# Side-chain changes in a nanobody against a Myceligenerans acyl carrier protein

A tyrosine on a helix near the N terminus was the only aromatic residue in the site studied on this target, the acyl carrier protein from Myceligenerans. The rest of the site combined aliphatic, small polar and charged residues from helices and loops. The binder was a 126-residue nanobody with three binding loops, CDR1 to CDR3.

Target sequence: MSSLDDTTERYIKNLICDILDVNPSDVSETSPLARHGADSLATIEIITRLEQTLGITIERQDVPRMADLAGVYDVVAEAGRRKD

Starting nanobody: QVQLQESGGGLVMTGGSLRLSCAVSGRPIFLLDVAWFRQAPGKEREFVSGMRVAFDETYSADSVKDRFTISRDKTKNTVYLQMNSLKPEDTAVYYCAARPPVPNLPLSDVGAFHYWGQGTQVTVSS

Predicted complex (target, then binder):
């Protein structure tokens, strides 16, 4: 489980599902995002939007961890806790 | 259209406590960086404490970090500054400020904040 609260997780899930054009109710935390249409272009868009709206930097080495929502939440939580 | 309204200022004796509130309308605070600044007479506006709300990550100026605590209530869309062990040098007008989050931009940069409240006076007497 990530250290993000429910409001932030819901925001991230809805943003990703909007980019992938899928119903959030069809996406569990552990289902691979690639199964829901996440190709390399969609992944770039997801990262760009998360960086812009949450004010974070997602490191290249962490992108492979973003294969499902659980991984996305963990990566975002870590990026948000990095020192100013 | 983000609007900020401070409350909770007043007169307090040295060693006392006050809690300031910053009610935010127009945008959920989890999509904002929120900070408190203060300005004493004849001085420049200075950073007090700030929060990257989505991450509960807080930063405070060294002069206040062991006495002041910033917190938030997302259901009330409000940010708080709990001020303990107040000293006469804490006397100032306290301002709440907000901005959309931006990577690598410190919360202490007064020029980076777009939205400002009207300020609330805090006076600490001996």
């Amino acid at each position: 489980m990530s250290s993000l609260d429910d409001t932030t997780e819901r925001y991230i899930k809805n943003l990703i599902c909007d980019i992938l054009d899928v119903n959030p109710s069809d996406v569990s935390e552990t289902s691979p995002l690639a199964r829901h249409g996440a190709d390399s272009l969609a992944t770039i868009e997801i990262i760009t939007r998360l960086e812009q709206t949450l004010g974070i930097t997602i490191e290249r080495q962490d992108v492979p961890r973003m294969a499902d929502l659980a991984g996305v939440y963990d990566v975002v939580a870590e990026a948000g806790r990095r020192k100013d | 259209q983000v609007q900020l309204q401070e409350s909770g200022g007043g007169l307090v004796m040295t060693g006392g406590s006050l809690r300031l509130s910053c009610a935010v309308s127009g945008r959920p605070i989890f999509l904002l960086d929120v900070a408190w600044f203060r300005q004493a007479p004849g001085k420049e506006r200075e950073f007090v404490s700030g929060m990257r709300v989505a991450f509960d990550e807080t930063y405070s100026a060294d002069s206040v970090k062991d006495r002041f605590t910033i917190s938030r209530d997302k259901t009330k869309n409000t940010v708080y500054l709990q001020m303990n062990s107040l000293k006469p040098e804490d006397t100032a007008v306290y301002y709440c400020a907000a901005r959309p989050p931006v990577p690598n931009l410190p919360l202490s940069d007064v020029g980076a904040f777009h939205y400002w409240g009207q300020g609330t006076q805090v006076t600490v007497s001996s």

All structures and effects on binding were computed, so they are plausible estimates rather than measurements. Numbering runs sequentially along each chain, and residues belong to the binder unless marked as the target's. A script made each design from the best one so far, called the parent.

At the start, Phe30 and Leu31 of CDR1 lay against the target's tyrosine, Tyr11. In CDR2, the Ala54 backbone hydrogen-bonded to target Thr8, Phe55 sat among target Leu4, Leu54, Ile56, Val76 and Gly80, and Tyr59 met target Asp84. Framework residues Arg72 and Lys74 formed salt bridges with target Asp5, while Pro101 and Pro103 of CDR3 covered target Leu54 through Ile56.

## 1. Positions 102, 103 and 104

Judged against the parent, Val102 to Asn, Pro103 to Ile and Asn104 to Gln conferred improved predicted binding. In CDR3, Pro103 had rested on target Gly55 and Ile56, whereas Ile103 reached target Gly80 and made a backbone-to-backbone hydrogen bond with target Gly55. Unlike proline, isoleucine has a backbone NH, which may have allowed this pairing. Position 102 still grazed target Gly55, position 104 lost its faint contact with target Thr57, and Phe55 left target Leu54. All three changes were carried forward.

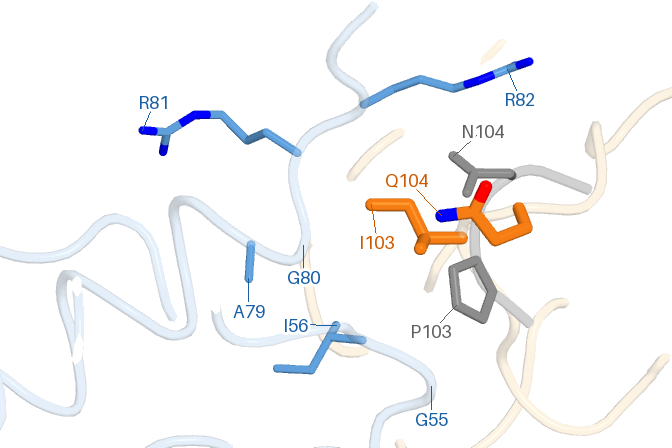
Pro103 to Ile and Asn104 to Gln near target Gly55, Ile56 and Gly80, with the old binder laid onto the new pose (old side chains gray, new ones orange, target residues blue). Throughout, dashed lines are the polar contacts of just the one model drawn; the discussion ignores those that don't recur across predictions.

## 2. Positions 30 and 106

If tested, Phe30 to Ile with Pro106 to Arg would be expected to come out ahead of the parent. The smaller Ile30 kept the CDR1 contacts with target Thr7 and Tyr11, so these did not require a ring. Position 106 in CDR3 had no stable contact in either form, but a salt bridge appeared between Glu57 and target Arg81. The gain could not be assigned to either change, and both were kept.

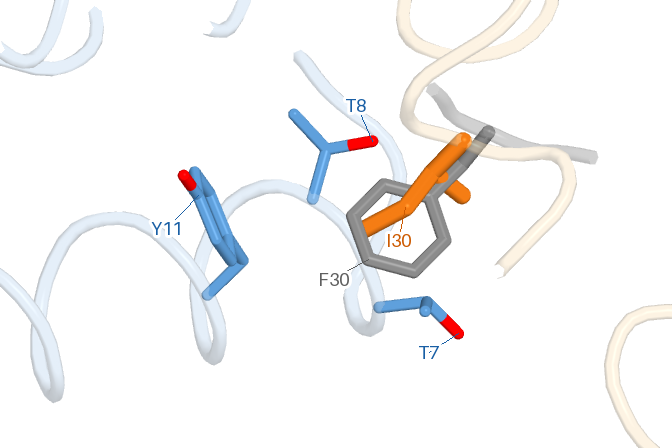
Phe30 to Ile beside target Thr7, Thr8 and Tyr11.

## 3. Positions 52, 54 and 56

After Arg52 to Gln, Ala54 to Glu and Asp56 to Lys, modelled binding moved sharply downward from the parent. The binder could not be placed reliably. In the parent's CDR2, Arg52 had brushed target Gly80, Ala54 had bonded to target Thr8, and Asp56 had lain near the like charge of target Asp5. A glutamate may have been too large for the close approach at position 54, although it was not tested alone.

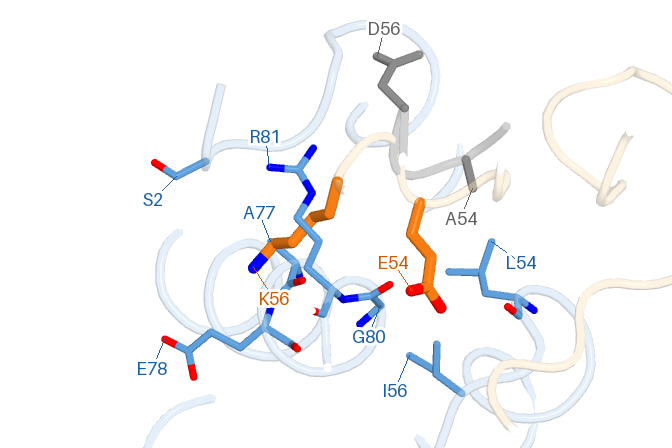
Ala54 to Glu and Asp56 to Lys laid onto the parent's pose, with target Leu54, Ile56, Gly80 and Arg81.

## 4. Positions 53 and 114

As a variant of the parent, Val53 to Ile with His114 to Asp was predicted to be about equally effective. Neither position 53 in CDR2 nor 114 in CDR3 engaged the target before or after, which probably explained the tolerance. The Phe55 backbone lost a hydrogen bond to target Arg81 without evident cost. The parent was retained.

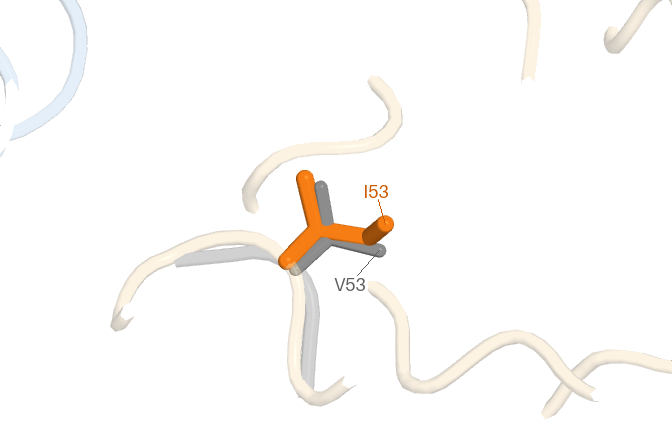
Val53 to Ile, with no target residue close enough to be drawn.

## 5. Positions 55 and 103

Following Phe55 to Tyr and Ile103 to Asn, the binder was expected to bind far less tightly. No dependable pose emerged. Phe55 had occupied a nonpolar patch formed by target Leu4, Ile56, Val76 and Gly80, and Ile103 had met the same glycine. Both changes brought in polar groups, which are costly to bury without hydrogen-bond partners, so either could have been responsible.

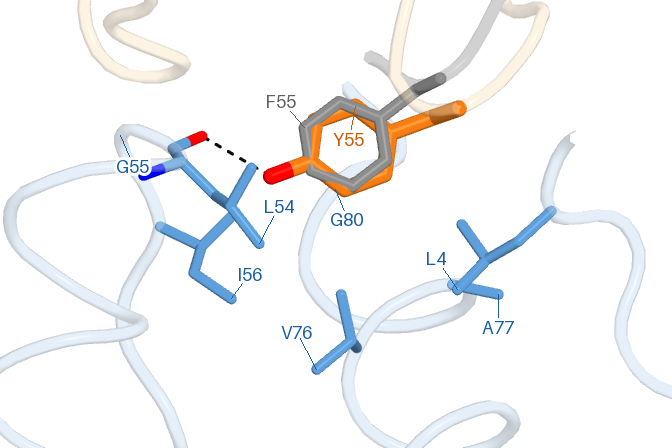
Phe55 to Tyr among target Leu4, Ile56, Val76 and Gly80.

## 6. Positions 31 and 102

Compared with the parent, Leu31 to Phe and Asn102 to Gln conferred diminished predicted binding. Phe31 touched target Tyr11 and Thr53 as leucine had, and Gln102 still skimmed target Gly55. The losses lay elsewhere: Ile30 left target Tyr11, and target Arg81 lost both its hydrogen bond to the Phe55 backbone and its packing with Glu57. The added bulk may have shifted the binder on the site.

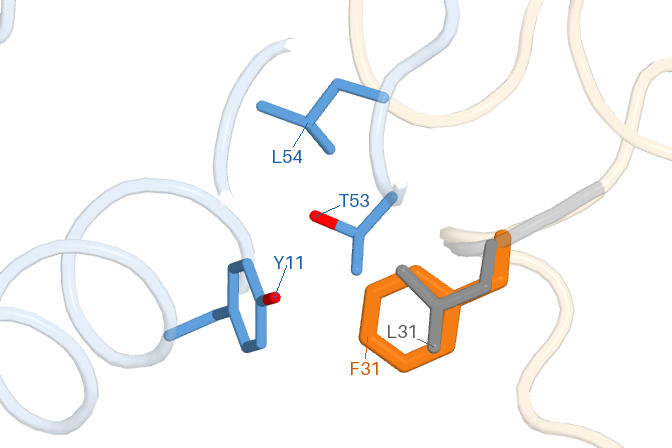
Leu31 to Phe beside target Tyr11, Thr53 and Leu54.

## 7. Positions 56, 101 and 103

In a test, Asp56 to Arg, Pro101 to Ala and Ile103 to Val would be expected to finish far behind the parent. Arg56 scarcely reached target Asp5 despite its opposite charge, and Ala101 stayed on target Leu54. Val103 lost both the backbone bond to target Gly55 and the contact with target Gly80, suggesting that CDR3 had loosened. The Phe55 hydrogen bond and Glu57 salt bridge to target Arg81 also disappeared.

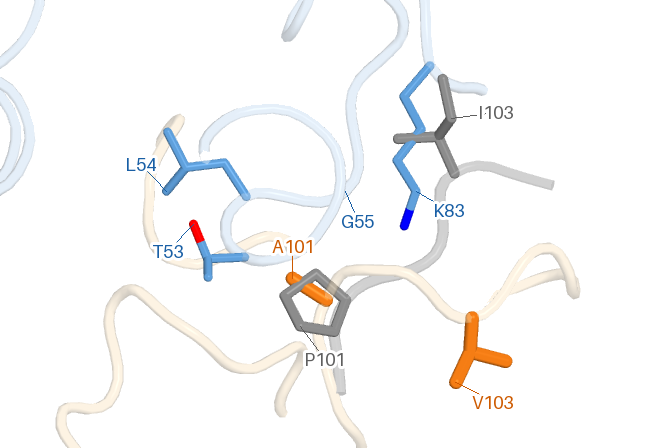
Ile103 to Val and Pro101 to Ala near target Thr53, Leu54 and Gly55, with the old binder laid onto the new pose.

## 8. Position 57

Per the model, Glu57 to Ile moved predicted binding upward from the parent. This CDR2 residue gave up its salt bridge with target Arg81 but still lay against it, while Lys74 lost its packing with target Asp5. Arginine has an aliphatic stem that can suit a nonpolar neighbor, and exposed salt bridges often contribute little, which may explain the favorable exchange. The gain belonged to this change alone, and it was carried forward.

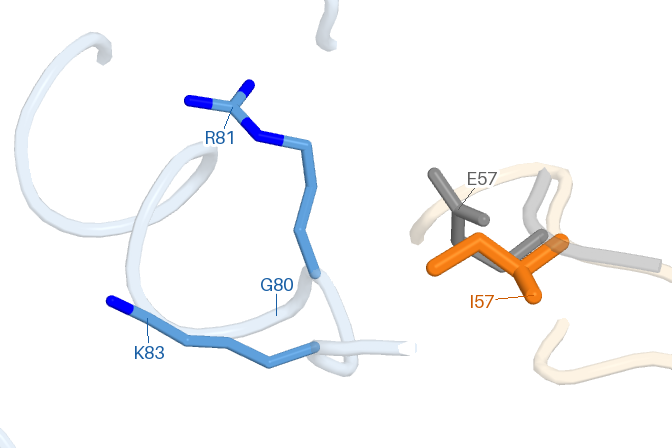
Glu57 to Ile beside target Gly80, Arg81 and Lys83.

## 9. Positions 52, 55 and 57

The variant with Arg52 to Pro, Phe55 to Ser and Ile57 to Trp was predicted to be a much weaker binder than the parent. Its placement was uncertain. Arg52 had made no lasting contact, but proline could have distorted CDR2. Serine removed the ring from the nonpolar patch around target Val76, and tryptophan added bulk where Ile57 had met target Arg81. Any of these might have contributed.

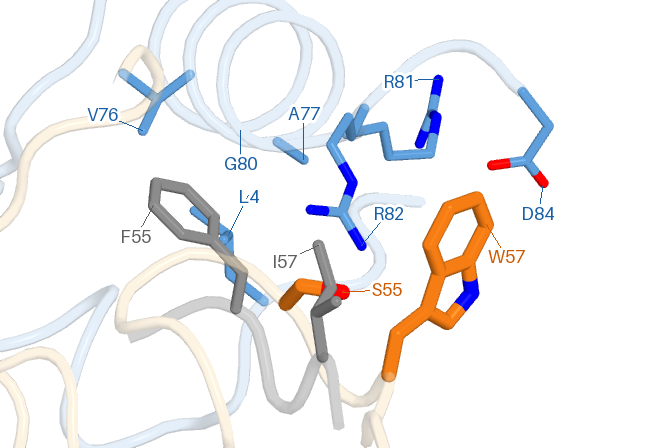
Phe55 to Ser and Ile57 to Trp laid onto the parent's pose, with target Leu4, Val76, Gly80 and Arg81.

## 10. Position 56

Following Asp56 to Asn, the binder was expected to bind less tightly than the parent. The neutral amide removed the like-charge pairing with target Asp5 and made no stable contact of its own, while Lys74 regained its packing with that aspartate. Relief of repulsion would ordinarily help, so the contacts did not explain the decline.

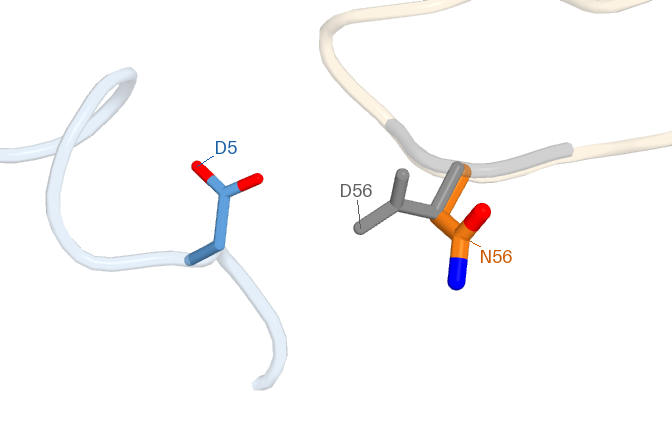
Asp56 to Asn near target Asp5.

## 11. Positions 102 and 111

Judged against the parent, Asn102 to Val and Gly111 to Asp conferred greatly diminished predicted binding. Position 102 lost only a marginal contact with target Gly55, and position 111 had no stable contact in either form. The contacts did not account for so large an effect. Glycine permits unusual backbone angles, so its loss may have altered the shape of CDR3.

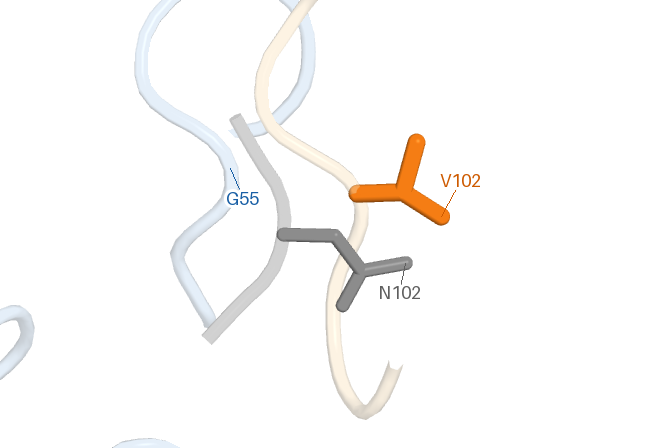
Asn102 to Val near target Gly55.

## 12. Positions 29, 30 and 104

If tested, Ile29 to Leu, Ile30 to Leu and Gln104 to His would be expected to come out ahead of the parent. His104 formed a hydrogen bond with target Thr57, a loop residue that glutamine had only brushed. In CDR1, position 29 stayed off the interface, and Leu30 held target Tyr11 but left target Thr7. Lys74 also settled against target Asp5. The new hydrogen bond was a plausible but unisolated source of the gain, and all three changes were kept.

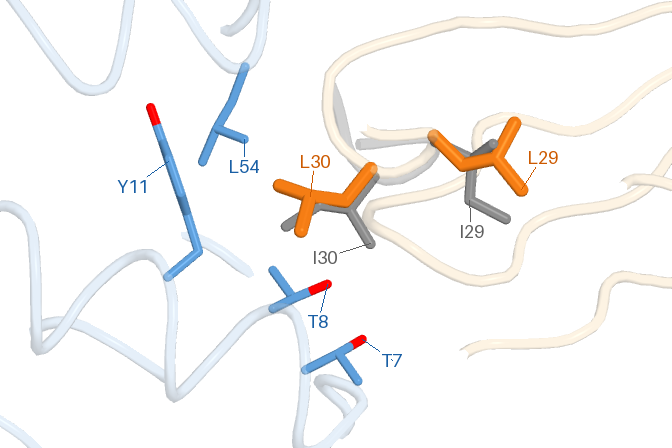
Ile30 to Leu and Ile29 to Leu with target Thr7, Thr8, Tyr11 and Leu54.

## 13. Positions 31, 55 and 57

After Leu31 to Tyr, Phe55 to Leu and Ile57 to Glu, computed binding moved steeply downward from the parent. No reliable complex was obtained. The changes put a larger ring where Leu31 had met target Tyr11 and Thr53, shrank the residue on the nonpolar patch, and reversed the favorable change beside target Arg81. Their separate costs were unknown.

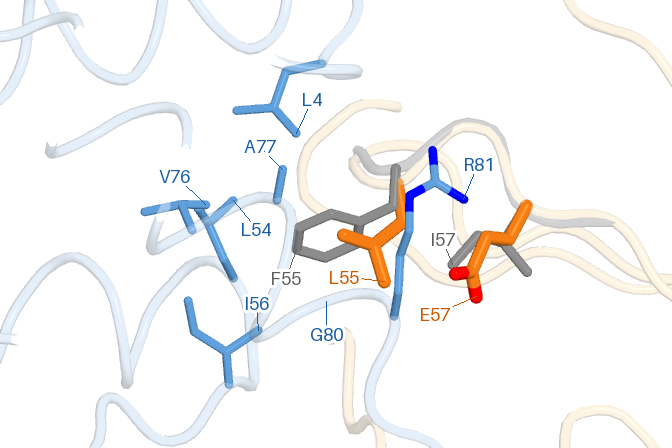
Phe55 to Leu and Ile57 to Glu laid onto the parent's pose, with target Leu4, Ile56, Val76 and Arg81.

## 14. Positions 30 and 54

As a variant of the parent, Leu30 to Val with Ala54 to Ser was predicted to be a weaker binder. Val30 contacted target Thr8 instead of Tyr11, perhaps because it was too short to reach the ring. Ser54 preserved the backbone hydrogen bond to target Thr8, and Lys74 lost its packing with target Asp5. Leaving the tyrosine was a possible cause, though the serine could not be excluded.

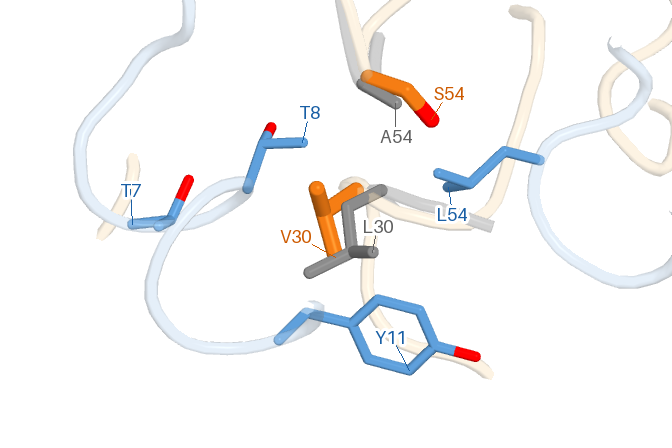
Leu30 to Val and Ala54 to Ser near target Thr7, Thr8 and Tyr11.

## 15. Positions 55 and 101

Following Phe55 to Trp and Pro101 to Glu, the binder was expected to bind much less tightly. It had no well-defined position on the target. Tryptophan may have been too large for the space between target Leu4, Ile56, Val76 and Gly80. Glutamate, meanwhile, brought a charge to where proline had covered the nonpolar target Leu54.

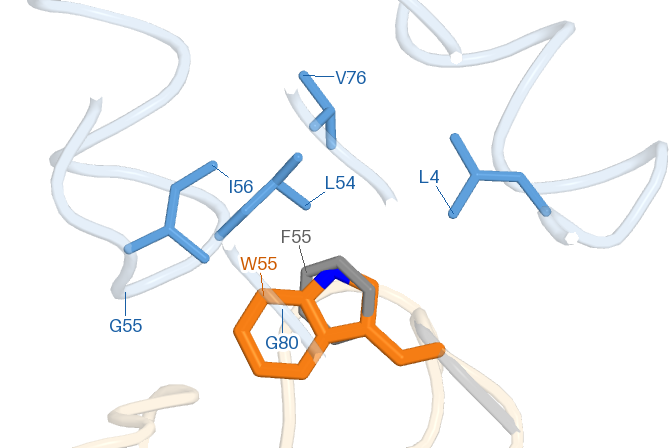
Phe55 to Trp laid onto the parent's pose, among target Leu4, Ile56, Val76 and Gly80.

## 16. Positions 30, 56 and 101

Relative to the parent, Leu30 to Ile, Asp56 to Asn and Pro101 to Val conferred diminished predicted binding. Ile30 touched target Thr7 as well as Tyr11, Asn56 exchanged proximity to target Asp5 for a faint contact with target Arg81, and Val101 remained on target Leu54. These contacts offered no clear explanation, although losing proline's rigidity might have mattered.

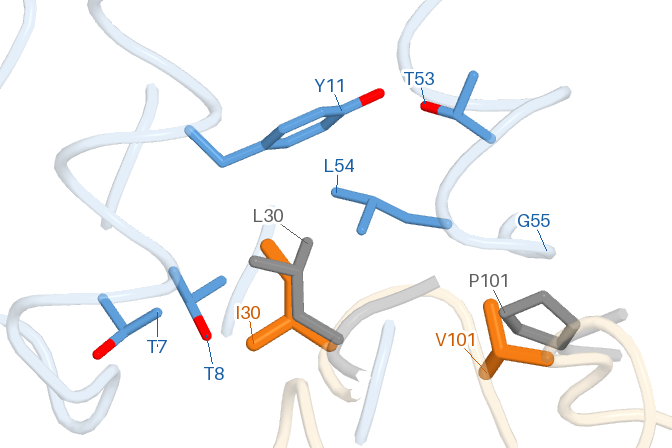
Leu30 to Ile and Pro101 to Val with target Thr7, Tyr11 and Leu54.

## 17. Positions 101 and 103

If tested, Pro101 to Arg with Ile103 to Met would be expected to fall far behind the parent. The complex could not be modelled with confidence. Pro101 had covered target Leu54, while Ile103 had paired with the backbone of target Gly55 and lain against target Ile56 and Gly80. Long, flexible side chains, one of them charged, probably suited this close fit poorly.

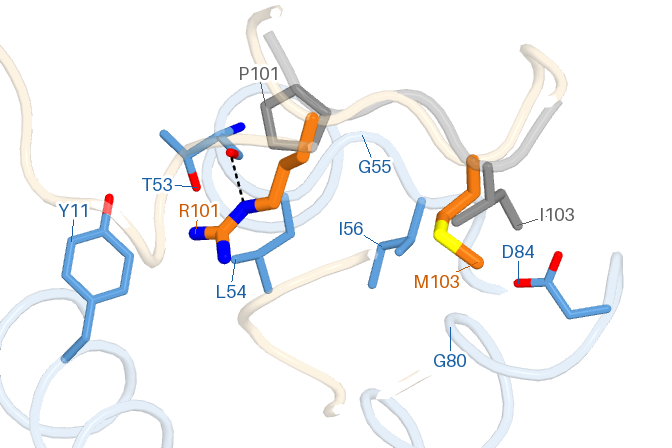
Ile103 to Met and Pro101 to Arg with target Leu54, Gly55, Ile56 and Gly80.

## 18. Position 56

Per the model, Asp56 to Gly moved predicted binding neither clearly up nor down. Removing the side chain ended the like-charge pairing with target Asp5 and created no contact, suggesting that this repulsion had little net cost. The parent was retained.

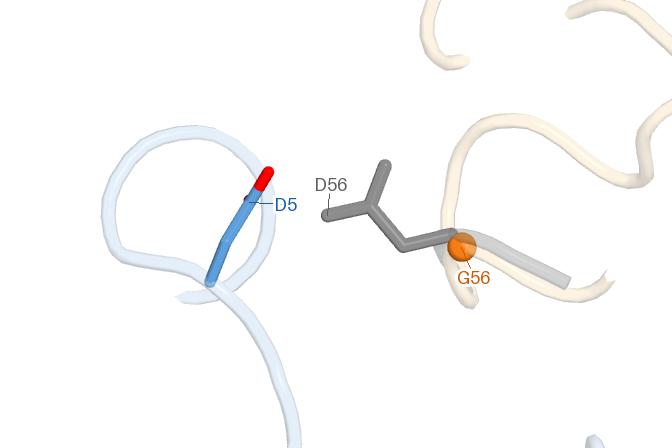
Asp56 to Gly near target Asp5.

## 19. Position 56

As a variant of the current parent, Asp56 to Asn was predicted to be about equally effective. Asn56 again made no stable contact, and Lys74 lost its packing with target Asp5. The same change had been unfavorable in design 10, so its effect may have depended on the surrounding sequence. It helped in neither setting and was not kept.

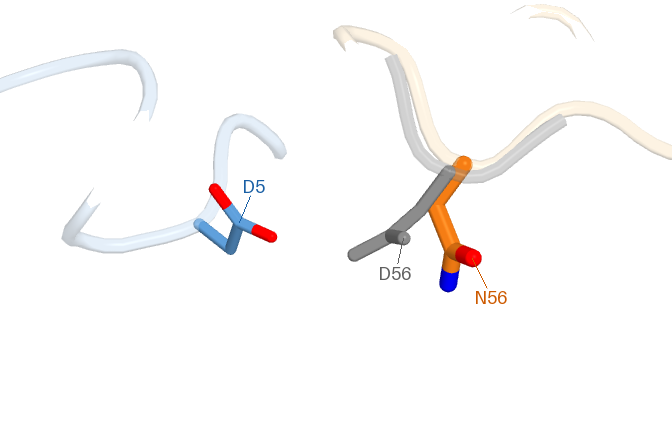
Asp56 to Asn beside target Asp5.

## The best design and what the predictions favored

Design 12 was the best overall, with a confidently modelled interface and far better predicted binding than the start. It carried Ile29 to Leu, Phe30 to Leu, Glu57 to Ile, Val102 to Asn, Pro103 to Ile, Asn104 to His and Pro106 to Arg.

Final sequence: QVQLQESGGGLVMTGGSLRLSCAVSGRPLLLLDVAWFRQAPGKEREFVSGMRVAFDITYSADSVKDRFTISRDKTKNTVYLQMNSLKPEDTAVYYCAARPPNIHLRLSDVGAFHYWGQGTQVTVSS

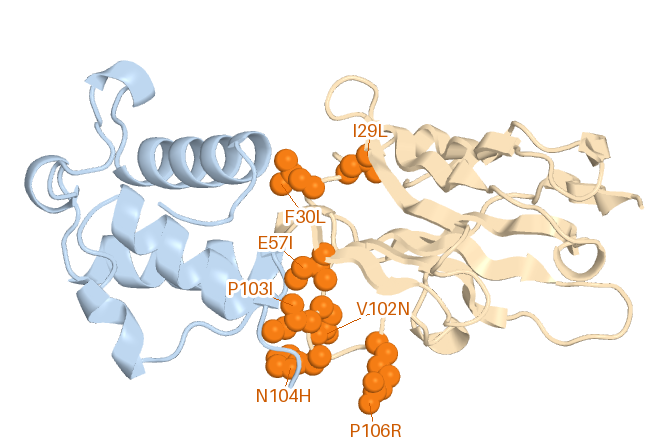
The whole final complex, with the target pale blue, the binder pale orange and side chains that differ from the start as orange spheres.

The predictions favored a closely fitted nonpolar center: Phe55 on target Leu4, Ile56, Val76 and Gly80, Ile103 alongside with its backbone bonded to target Gly55, and Pro101 on target Leu54. Every design that replaced one of these three residues fared worse, although each also carried other changes.

Around this center, the predictions favored leucines at positions 30 and 31 against target Tyr11, a small alanine at 54 by target Thr8, and isoleucine over glutamate at 57 against target Arg81. Polar contacts completed the interface, with His104 bonded to target Thr57 and the unvaried Arg72 and Lys74 paired with target Asp5.

The combinations to avoid, by these predictions, included a larger, smaller or more polar residue at 55, a charge at 54 or 101, an aromatic ring at 31, or aspartate in place of Gly111. Charge matching alone was a poor guide, since giving up the salt bridge at 57 improved predicted binding and removing the like charge at 56 never did.